# Reading a minibinder interface on an Anaerobacillus phosphoesterase

The starting design is a 75-residue minibinder that lays its first strand beside a target strand and its first helix across the neighboring surface. The target is a phosphoesterase from Anaerobacillus, possibly just one domain of it.

Target sequence: MKVLIISDSHGLQEELFQVFQRHEQEVEIIIHCGDSELPKRSFSAYENLLIVKGNCDYDPEFKDEIQTTISGLNIFLVHGHMHNVKTSAVRLSYQAEELGANLVCFGHTHVAVTFQENGVLYVNPGSFRMPRKRFERSYAIVEYEGKTATVMYYDHLGNEISDLKSSFILV

Starting binder: QADELSFNFNFNAGAGDSLAAQLLFFAFQRMKDRRGRRDARLRLRINYNGEEFEFEFSADEVTEAKREEILRRLQ

This is the structural model for those sequences.
């Protein structure tokens, strides 16, 4: 199964929806980690979208966090601004442990990074509009098969950013 | 005896000192939180600029000096 993860799109709409359309037949769900800066009604056509509130979002209809299970994978989705993720993932990791999460999707830092700690996979897709530490405006796809999670990154045009690709064993 | 403190980090390319340092700080904080098992083998795997590094050390070695040593080896 595949999950698309995108974040920090900061007002982009047409290009964001192009990414959704590019992959909608391929992925089980689309996850947006916040700071879309669009009202929730802008996403009304997307039934398989999970989206959270970031620090730049003002629409009260967005939730601050989402927990879900897809194909046996426990997913925790949060923007990360309330967890101080710019300083460290420590607070986020405590909440992930309490929730029994397998995959944590977050944003806020605008830095594309994947890491695993204590069996929990953390994915920041970077910023779709204003990347930091790299040039690419990016998003990620996680493929989960046979306890293996493969994380692939793409630029805004759908070209793979191959040096960010990684694989992890999940229990 | 099972290893309860196994940390596997994979930071891909381009991070320079700041991202590697941030993730290593996170790893060390989590290892410190778990030091109740002094006999645990702690494993840290880092993929940096296409090169893979692996470090194994005991919970007693979770120190700032070890963190700085690891950062120097990534450079």
């Amino acid at each position: 199964m595949k999950v698309l993860i995108i974040s920090d799109s900061h007002g982009l709409q047409e290009e964001l929806f192009q990414v959704f359309q590019r992959h909608e037949q391929e992925v089980e769900i689309i996850i947006h980690c916040g700071d879309s800066e669009l009202p929730k009604r802008s996403f009304s056509a997307y039934e398989n979208l999970l989206i959270v509130k970031g620090n730049c979002d003002y629409d009260p209809e967005f939730k601050d966090e989402i927990q879900t299970t897809i194909s046996g994978l426990n997913i925790f989705l949060v923007h990360g601004h309330m967890h101080n993720v710019k300083t460290s993932a420590v607070r986020l990791s405590y909440q992930a442990e309490e929730l029994g999460a397998n995959l944590v999707c977050f944003g806020h830092t605008h830095v594309a990074v994947t890491f695993q700690e204590n069996g929990v996979l953390y994915v920041n897709p970077g910023s779709f509009r204003m990347p930091r530490k790299r040039f690419e405006r990016s998003y990620a796809i996680v493929e989960y098969e046979g306890k293996t999670a493969t994380v692939m990154y793409y630029d805004h045009l759908g070209n793979e950013i191959s040096d960010l690709k990684s694989s992890f064993i999940l229990v | 005896q099972a290893d309860e403190l196994s940390f596997n980090f994979n930071f891909n390319a381009g991070a320079g000192d700041s991202l590697a340092a941030q993730l290593l700080f996170f790893a060390f904080q989590r290892m410190k939180d778990r030091r109740g098992r002094r006999d645990a083998r702690l494993r840290l795997r880092i993929n940096y600029n296409g090169e893979e590094f692996e470090f194994e050390f005991s919970a007693d070695e979770v120190t700032e000096a070890k963190r700085e040593e690891i950062l120097r080896r990534l450079q």

In the binder's strand, N8 pairs backbone to backbone with target Q116, while F7 and F9 rest on target E117. In its helix, F26 covers target A89, V90, S93, F115 and E117, and R30 forms salt bridges with target E97 and E117.

All structures and outcomes here are computed, and none has been checked by experiment. Each step places mutations in the incumbent, the best binder so far, and is judged against it.

## Step 1

Q: What happens with E4L, L23I and F26I together?

A: Predicted binding is reduced, and the variant cannot be placed reliably. E4, in the first strand, has no stable contact to lose, but helix residues L23 and F26 both lean on target F115. Beta-branched isoleucines may fit there poorly, though no mutation is isolated.

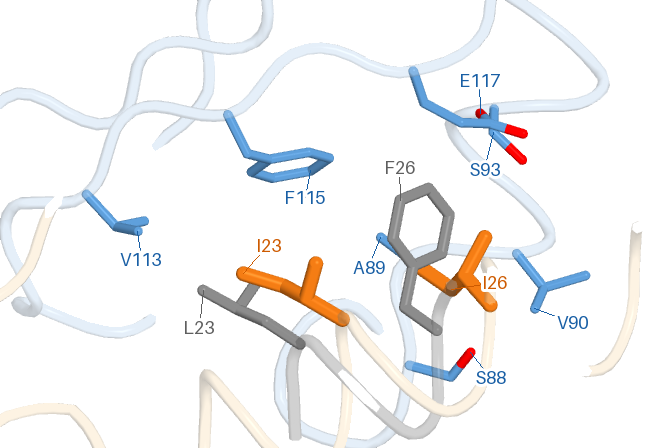
F26I and L23I near target V90, S93 and F115, with old side chains gray, new ones orange and target residues blue. Each close-up shows one of several predicted models, with close polar atoms joined by dashes; the description keeps to bonds found in a majority of the models.

## Step 2

Q: How does N10L fare?

A: It ranks worse, with an uncertain pose. N10 lies in the first strand against target F168. Leucine might seem a natural partner for that ring, but its side chain cannot hydrogen-bond, which may matter beside the exposed target backbone.

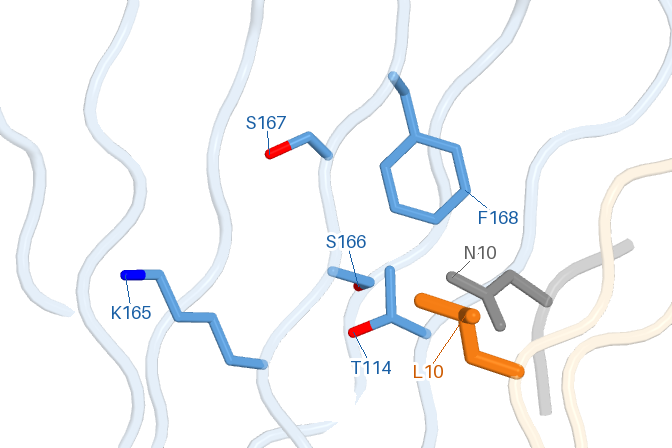
N10L overlaid on the earlier pose, near target K165, S166 and F168.

## Step 3

Q: What does N12T do?

A: The mutation is predicted to be harmless, but it is not kept. In the loop after the first strand, asparagine touches target L164 and threonine touches D163 instead, apparently an even trade.

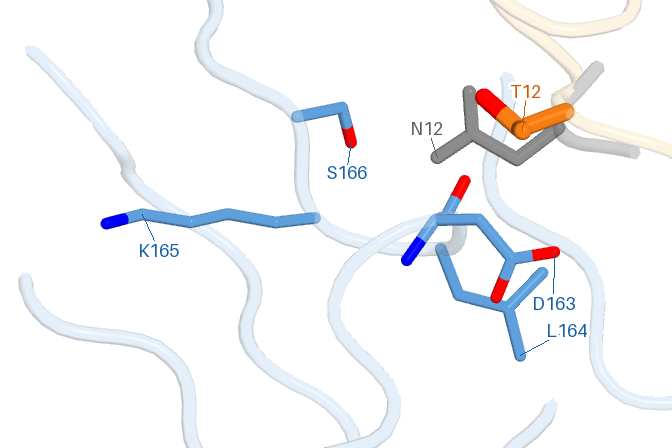
N12T beside target D163 and L164.

## Step 4

Q: What follows from G14A, F26R and R30Y?

A: Predicted binding is weaker, and no dependable pose emerges. Loop residue G14 only grazes target K133 and R134. The helix changes look costlier: F26R puts charge on a largely nonpolar patch, and R30Y removes the charge that pairs with target E97 and E117.

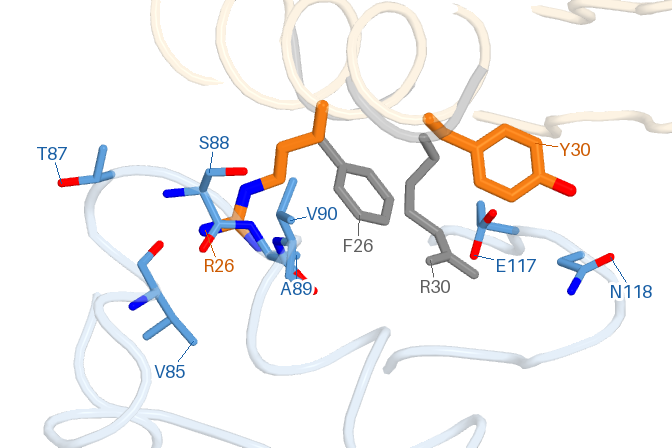
R30Y and F26R overlaid on the earlier pose, near target A89, V90 and E117.

## Step 5

Q: How do F9Y, F11H and A13K compare with the incumbent?

A: The trio ranks worse, leaving the binder's placement unclear. Strand residue F9 sits against target F115 and E117, where an added hydroxyl may be awkward. F11 merely brushes target T114, as loop residue A13 does R134 and L164, but either could share the blame.

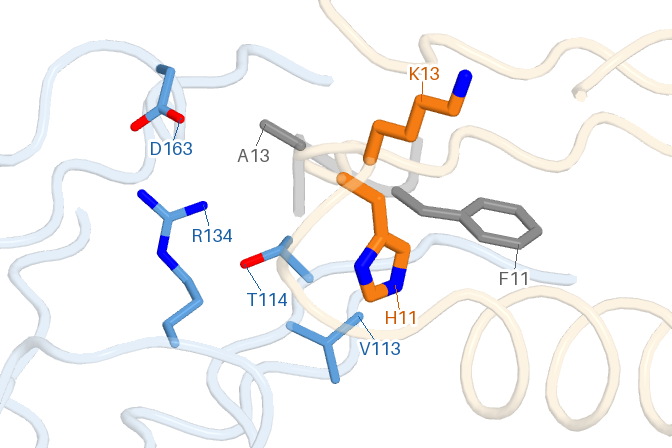
A13K and F11H overlaid on the earlier pose, near target T114, R134 and D163.

## Step 6

Q: What is the effect of N12P?

A: Predicted binding is improved, and P12 joins the incumbent. Proline reaches both target D163 and L164, where asparagine reaches only L164, and its ring may stiffen the loop. Farther along the interface, binder S6 gains backbone pairing with target N118, although N10 leaves target F168 and D33 loses its packing against target Y94.

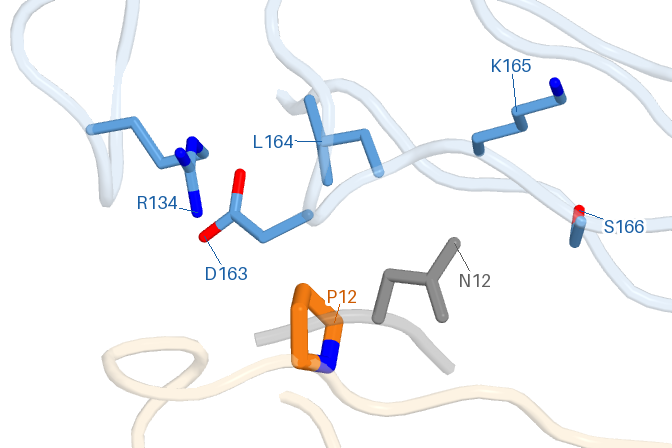
N12P beside target D163, L164 and K165.

## Step 7

Q: What comes of L5N?

A: It is predicted to be harmful. L5, early in the first strand, lightly touches target E117 and N118, whereas asparagine makes no lasting contact. Binder S6 also loses a hydrogen bond to N118, suggesting that leucine helps hold the strand in place.

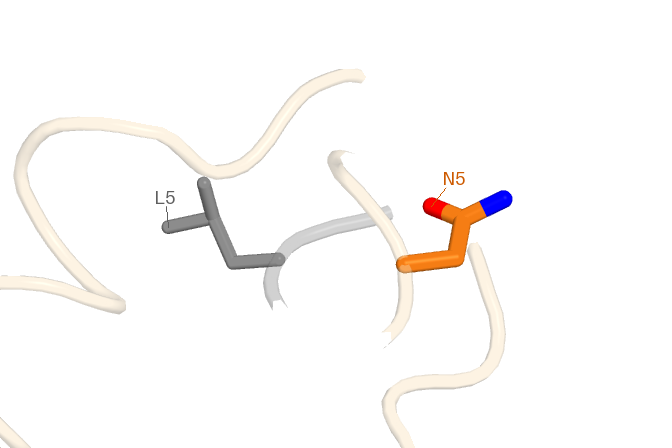
L5N, with the old binder overlaid on the new pose and no target residue close enough to draw.

## Step 8

Q: How does F26Q change the prediction?

A: Predicted binding is much weaker, with no trustworthy pose. This lone mutation removes the ring covering target A89, V90, S93 and F115. A flexible, polar glutamine is probably a poor cover for that mostly hydrophobic surface.

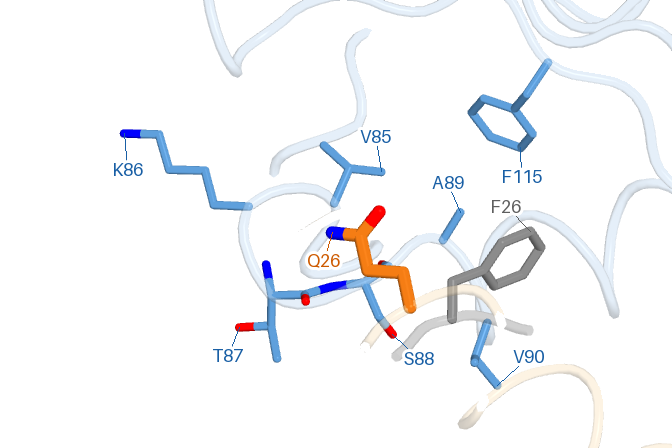
F26Q overlaid on the earlier pose, near target A89, V90 and F115.

## Step 9

Q: Where does N8L leave the design?

A: It ranks worse. Leucine preserves the strand's backbone pairing with target Q116 and its contact with target F168, but lacks asparagine's side-chain hydrogen bond to Q116. That polar link seems to matter, even though binder S6 gains a bond to target N118.

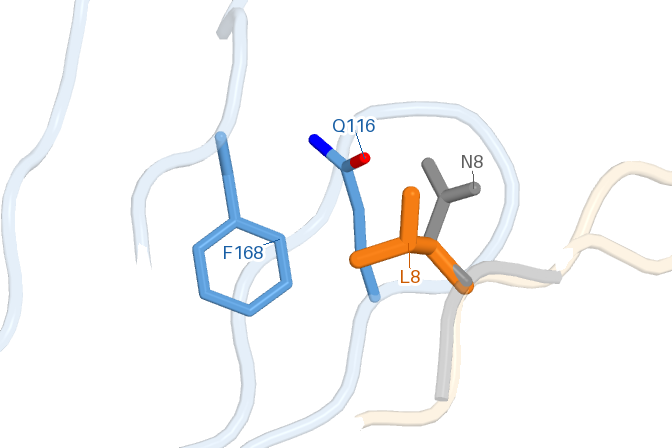
N8L beside target Q116 and F168.

## Step 10

Q: What happens with N10H?

A: The mutation is predicted to strengthen binding and is carried forward. Both side chains rest on target S166, but asparagine hydrogen-bonds to the backbone of target K165 and histidine to that of D163. Histidine may suit this spot by offering a flat ring while keeping the polarity that leucine lacks.

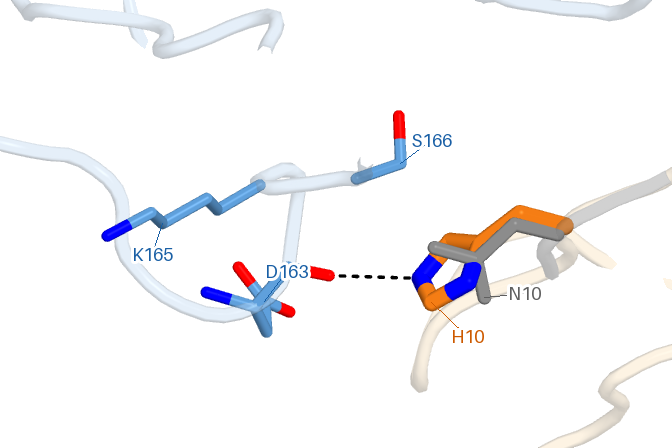
N10H beside target D163, K165 and S166.

## Step 11

Q: How do F9I, R30Q and D33A fare together?

A: Predicted binding is sharply reduced, and the pose becomes unreliable. The set removes the strand's ring against target F115, the helix's salt bridges to target E97 and E117, and D33's hydrogen bond to target Y94. The cost cannot be divided among them.

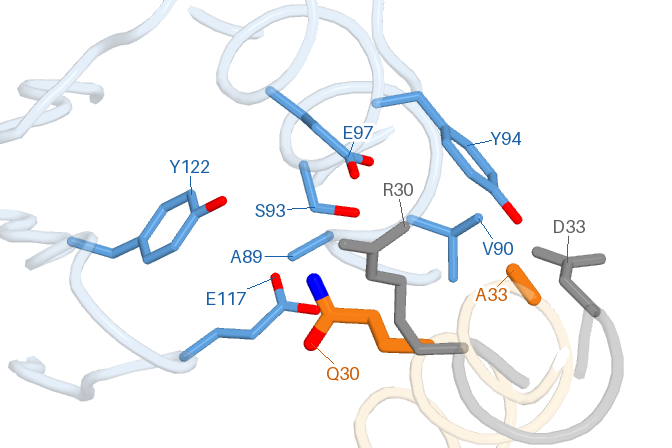
R30Q and D33A overlaid on the earlier pose, near target S93, Y94, E97 and E117.

## Step 12

Q: What do S18D, L23M and E51K bring?

A: Predicted binding is stronger, so all three stay. Early in the first helix, D18 turns serine's hydrogen bond with target K133 into a salt bridge, a plausible but unisolated source of the gain. M23 keeps leucine's contact with target F115, and position 51, in the third strand, remains off the interface. Binder E4 also gains a backbone hydrogen bond to target N118.

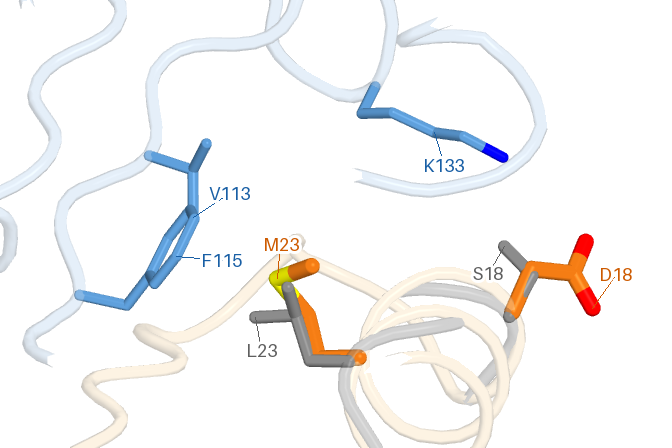
L23M and S18D near target V113, F115 and K133.

## Step 13

Q: What results from L5N, S6N and N8Q?

A: The variant ranks far worse. The first strand comes away: N5 and N6 hold no stable contacts, Q8 only skims target Q116, and the backbone pairing with target N118 and Q116 disappears. L5N is a suspect, since it is also predicted to be harmful alone.

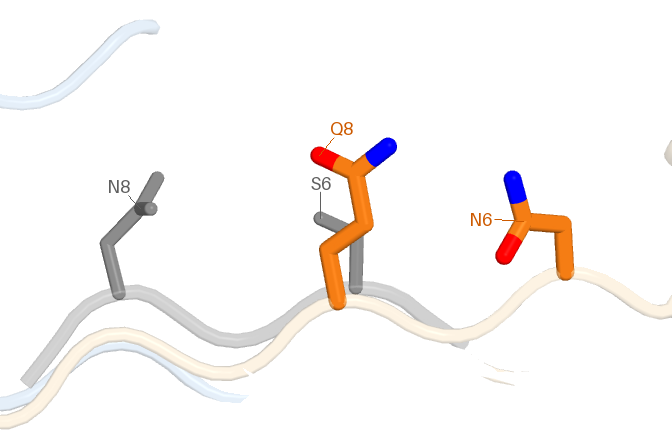
N8Q and S6N, with the old binder overlaid on the new pose and no target residue close enough to draw.

## Step 14

Q: What is the effect of A20I with F25Q?

A: The pair is predicted to be helpful and enters the incumbent. Neither new helix residue holds on to the target, and F25's faint touch on target S88 is gone, so direct contacts do not explain the gain. Elsewhere, binder H10 adds a hydrogen bond to the backbone of target K165, L19 moves from target V113 to V111, and D33 settles against target Y94 again.

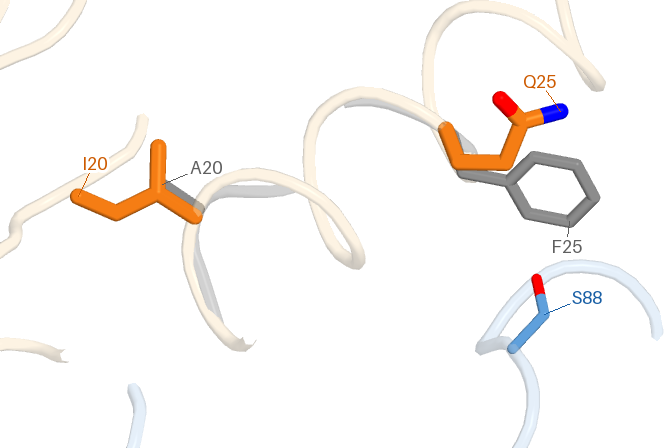
F25Q and A20I, with target S88.

## Step 15

Q: How do Q29E and D33L perform?

A: They are predicted to weaken binding. Late in the first helix, E29 exchanges glutamine's contact with target V90 for a hydrogen bond to S88. L33 still lies against target Y94 but cannot hydrogen-bond to it as aspartate does. Either loss could be responsible.

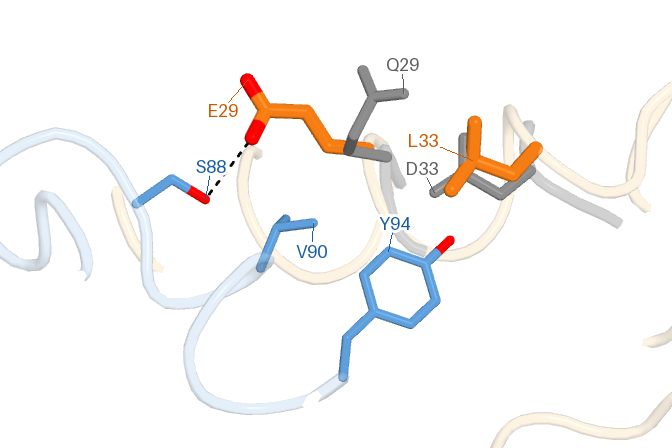
D33L and Q29E near target S88, V90 and Y94.

## Step 16

Q: What follows from F9D, P12L and Q22I?

A: Predicted binding is far weaker, and the binder shifts. D9 gives up target F115, L12 leaves target D163 and L164, and helix residue I22 cannot make glutamine's hydrogen bonds to the backbone of target K86 and T87. Binder S6 also unpairs from target N118. Disturbing strand, loop and helix together leaves no single culprit.

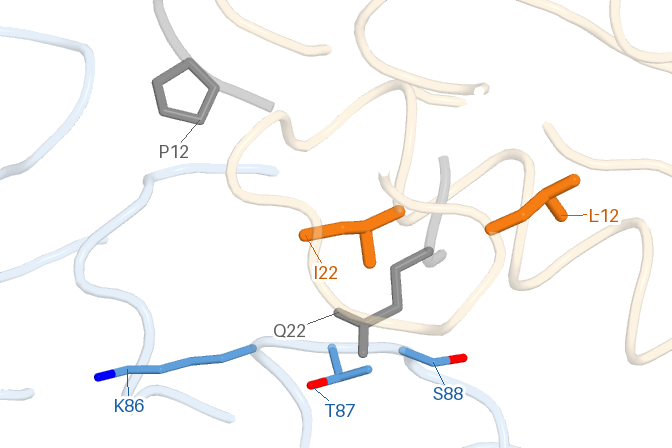
P12L and Q22I, with the old binder overlaid on the new pose near target K86, T87 and S88.

## Step 17

Q: What happens with S6N, N8Q and I70V?

A: The set ranks better and is kept. N6 retains serine's backbone bonds with target N118. Q8 still pairs with target Q116 and touches F168, but trades asparagine's side-chain bond to Q116 for one to the backbone of target S167, perhaps through its longer reach. Position 70, in the second helix, stays clear of the target. The contrast with step 13 points further toward L5N, although other residues differ too.

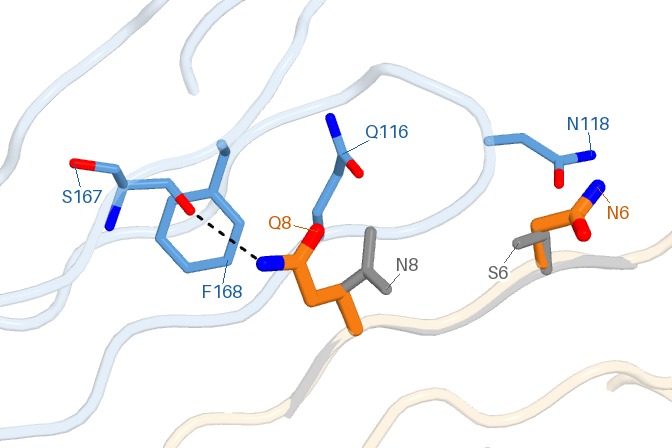
N8Q and S6N beside target Q116, N118, S167 and F168.

## Step 18

Q: How do L19R and F26L fare?

A: Predicted binding is reduced, so the incumbent stands. R19 moves from target V111 to V113, bringing charge to a nonpolar spot. The smaller L26 keeps target A89, V90 and F115 but loses S93, against which binder R30 also stops packing. Either mutation may loosen the helix.

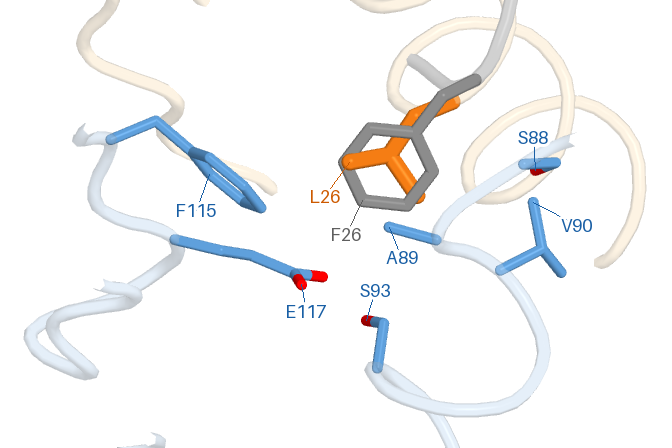
F26L near target A89, V90, S93 and F115.

## What this target wants from a binder

The best design comes from step 17, ranks far better than the start and has a confidently predicted interface. It carries S6N, N8Q, N10H, N12P, S18D, A20I, L23M, F25Q, E51K and I70V.

Final binder: QADELNFQFHFPAGAGDDLIAQMLQFAFQRMKDRRGRRDARLRLRINYNGKEFEFEFSADEVTEAKREEVLRRLQ

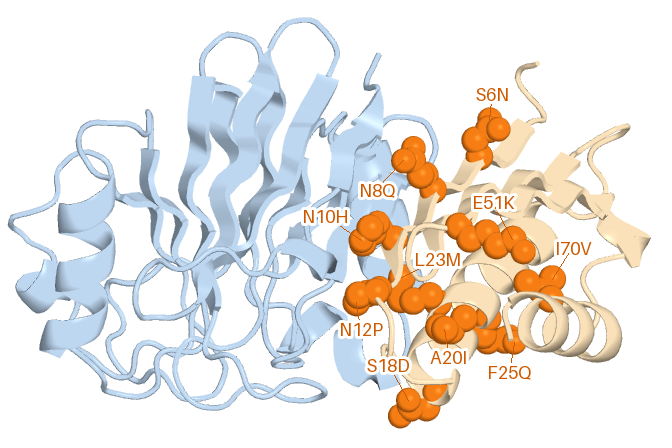
The whole final complex, with the target pale blue, the binder pale orange and side chains that differ from the start as orange spheres.

The predictions favor a binder strand paired through positions 6 and 8 with target N118 and Q116, supported by leucine at 5. They prefer hydrogen-bonding side chains at 8 and 10, with glutamine and histidine reaching the target backbone, and proline at 12 against target D163 and L164.

They also favor hydrophobic cover for target F115 from binder F9, M23 and F26, with the clearest evidence for the ring at 26. Around this patch, binder D18 pairs with target K133, R30 with target E97 and E117, Q22 with the backbone of target K86 and T87, and D33 with target Y94. These polar residues change only in combinations, so their individual worth is less certain.

The predictions argue against asparagine at 5, leucine at 8 or 10, and glutamine at 26. More tentatively, they discourage replacing F9, adding charge at 19 or 26, and removing the charges at 30 and 33.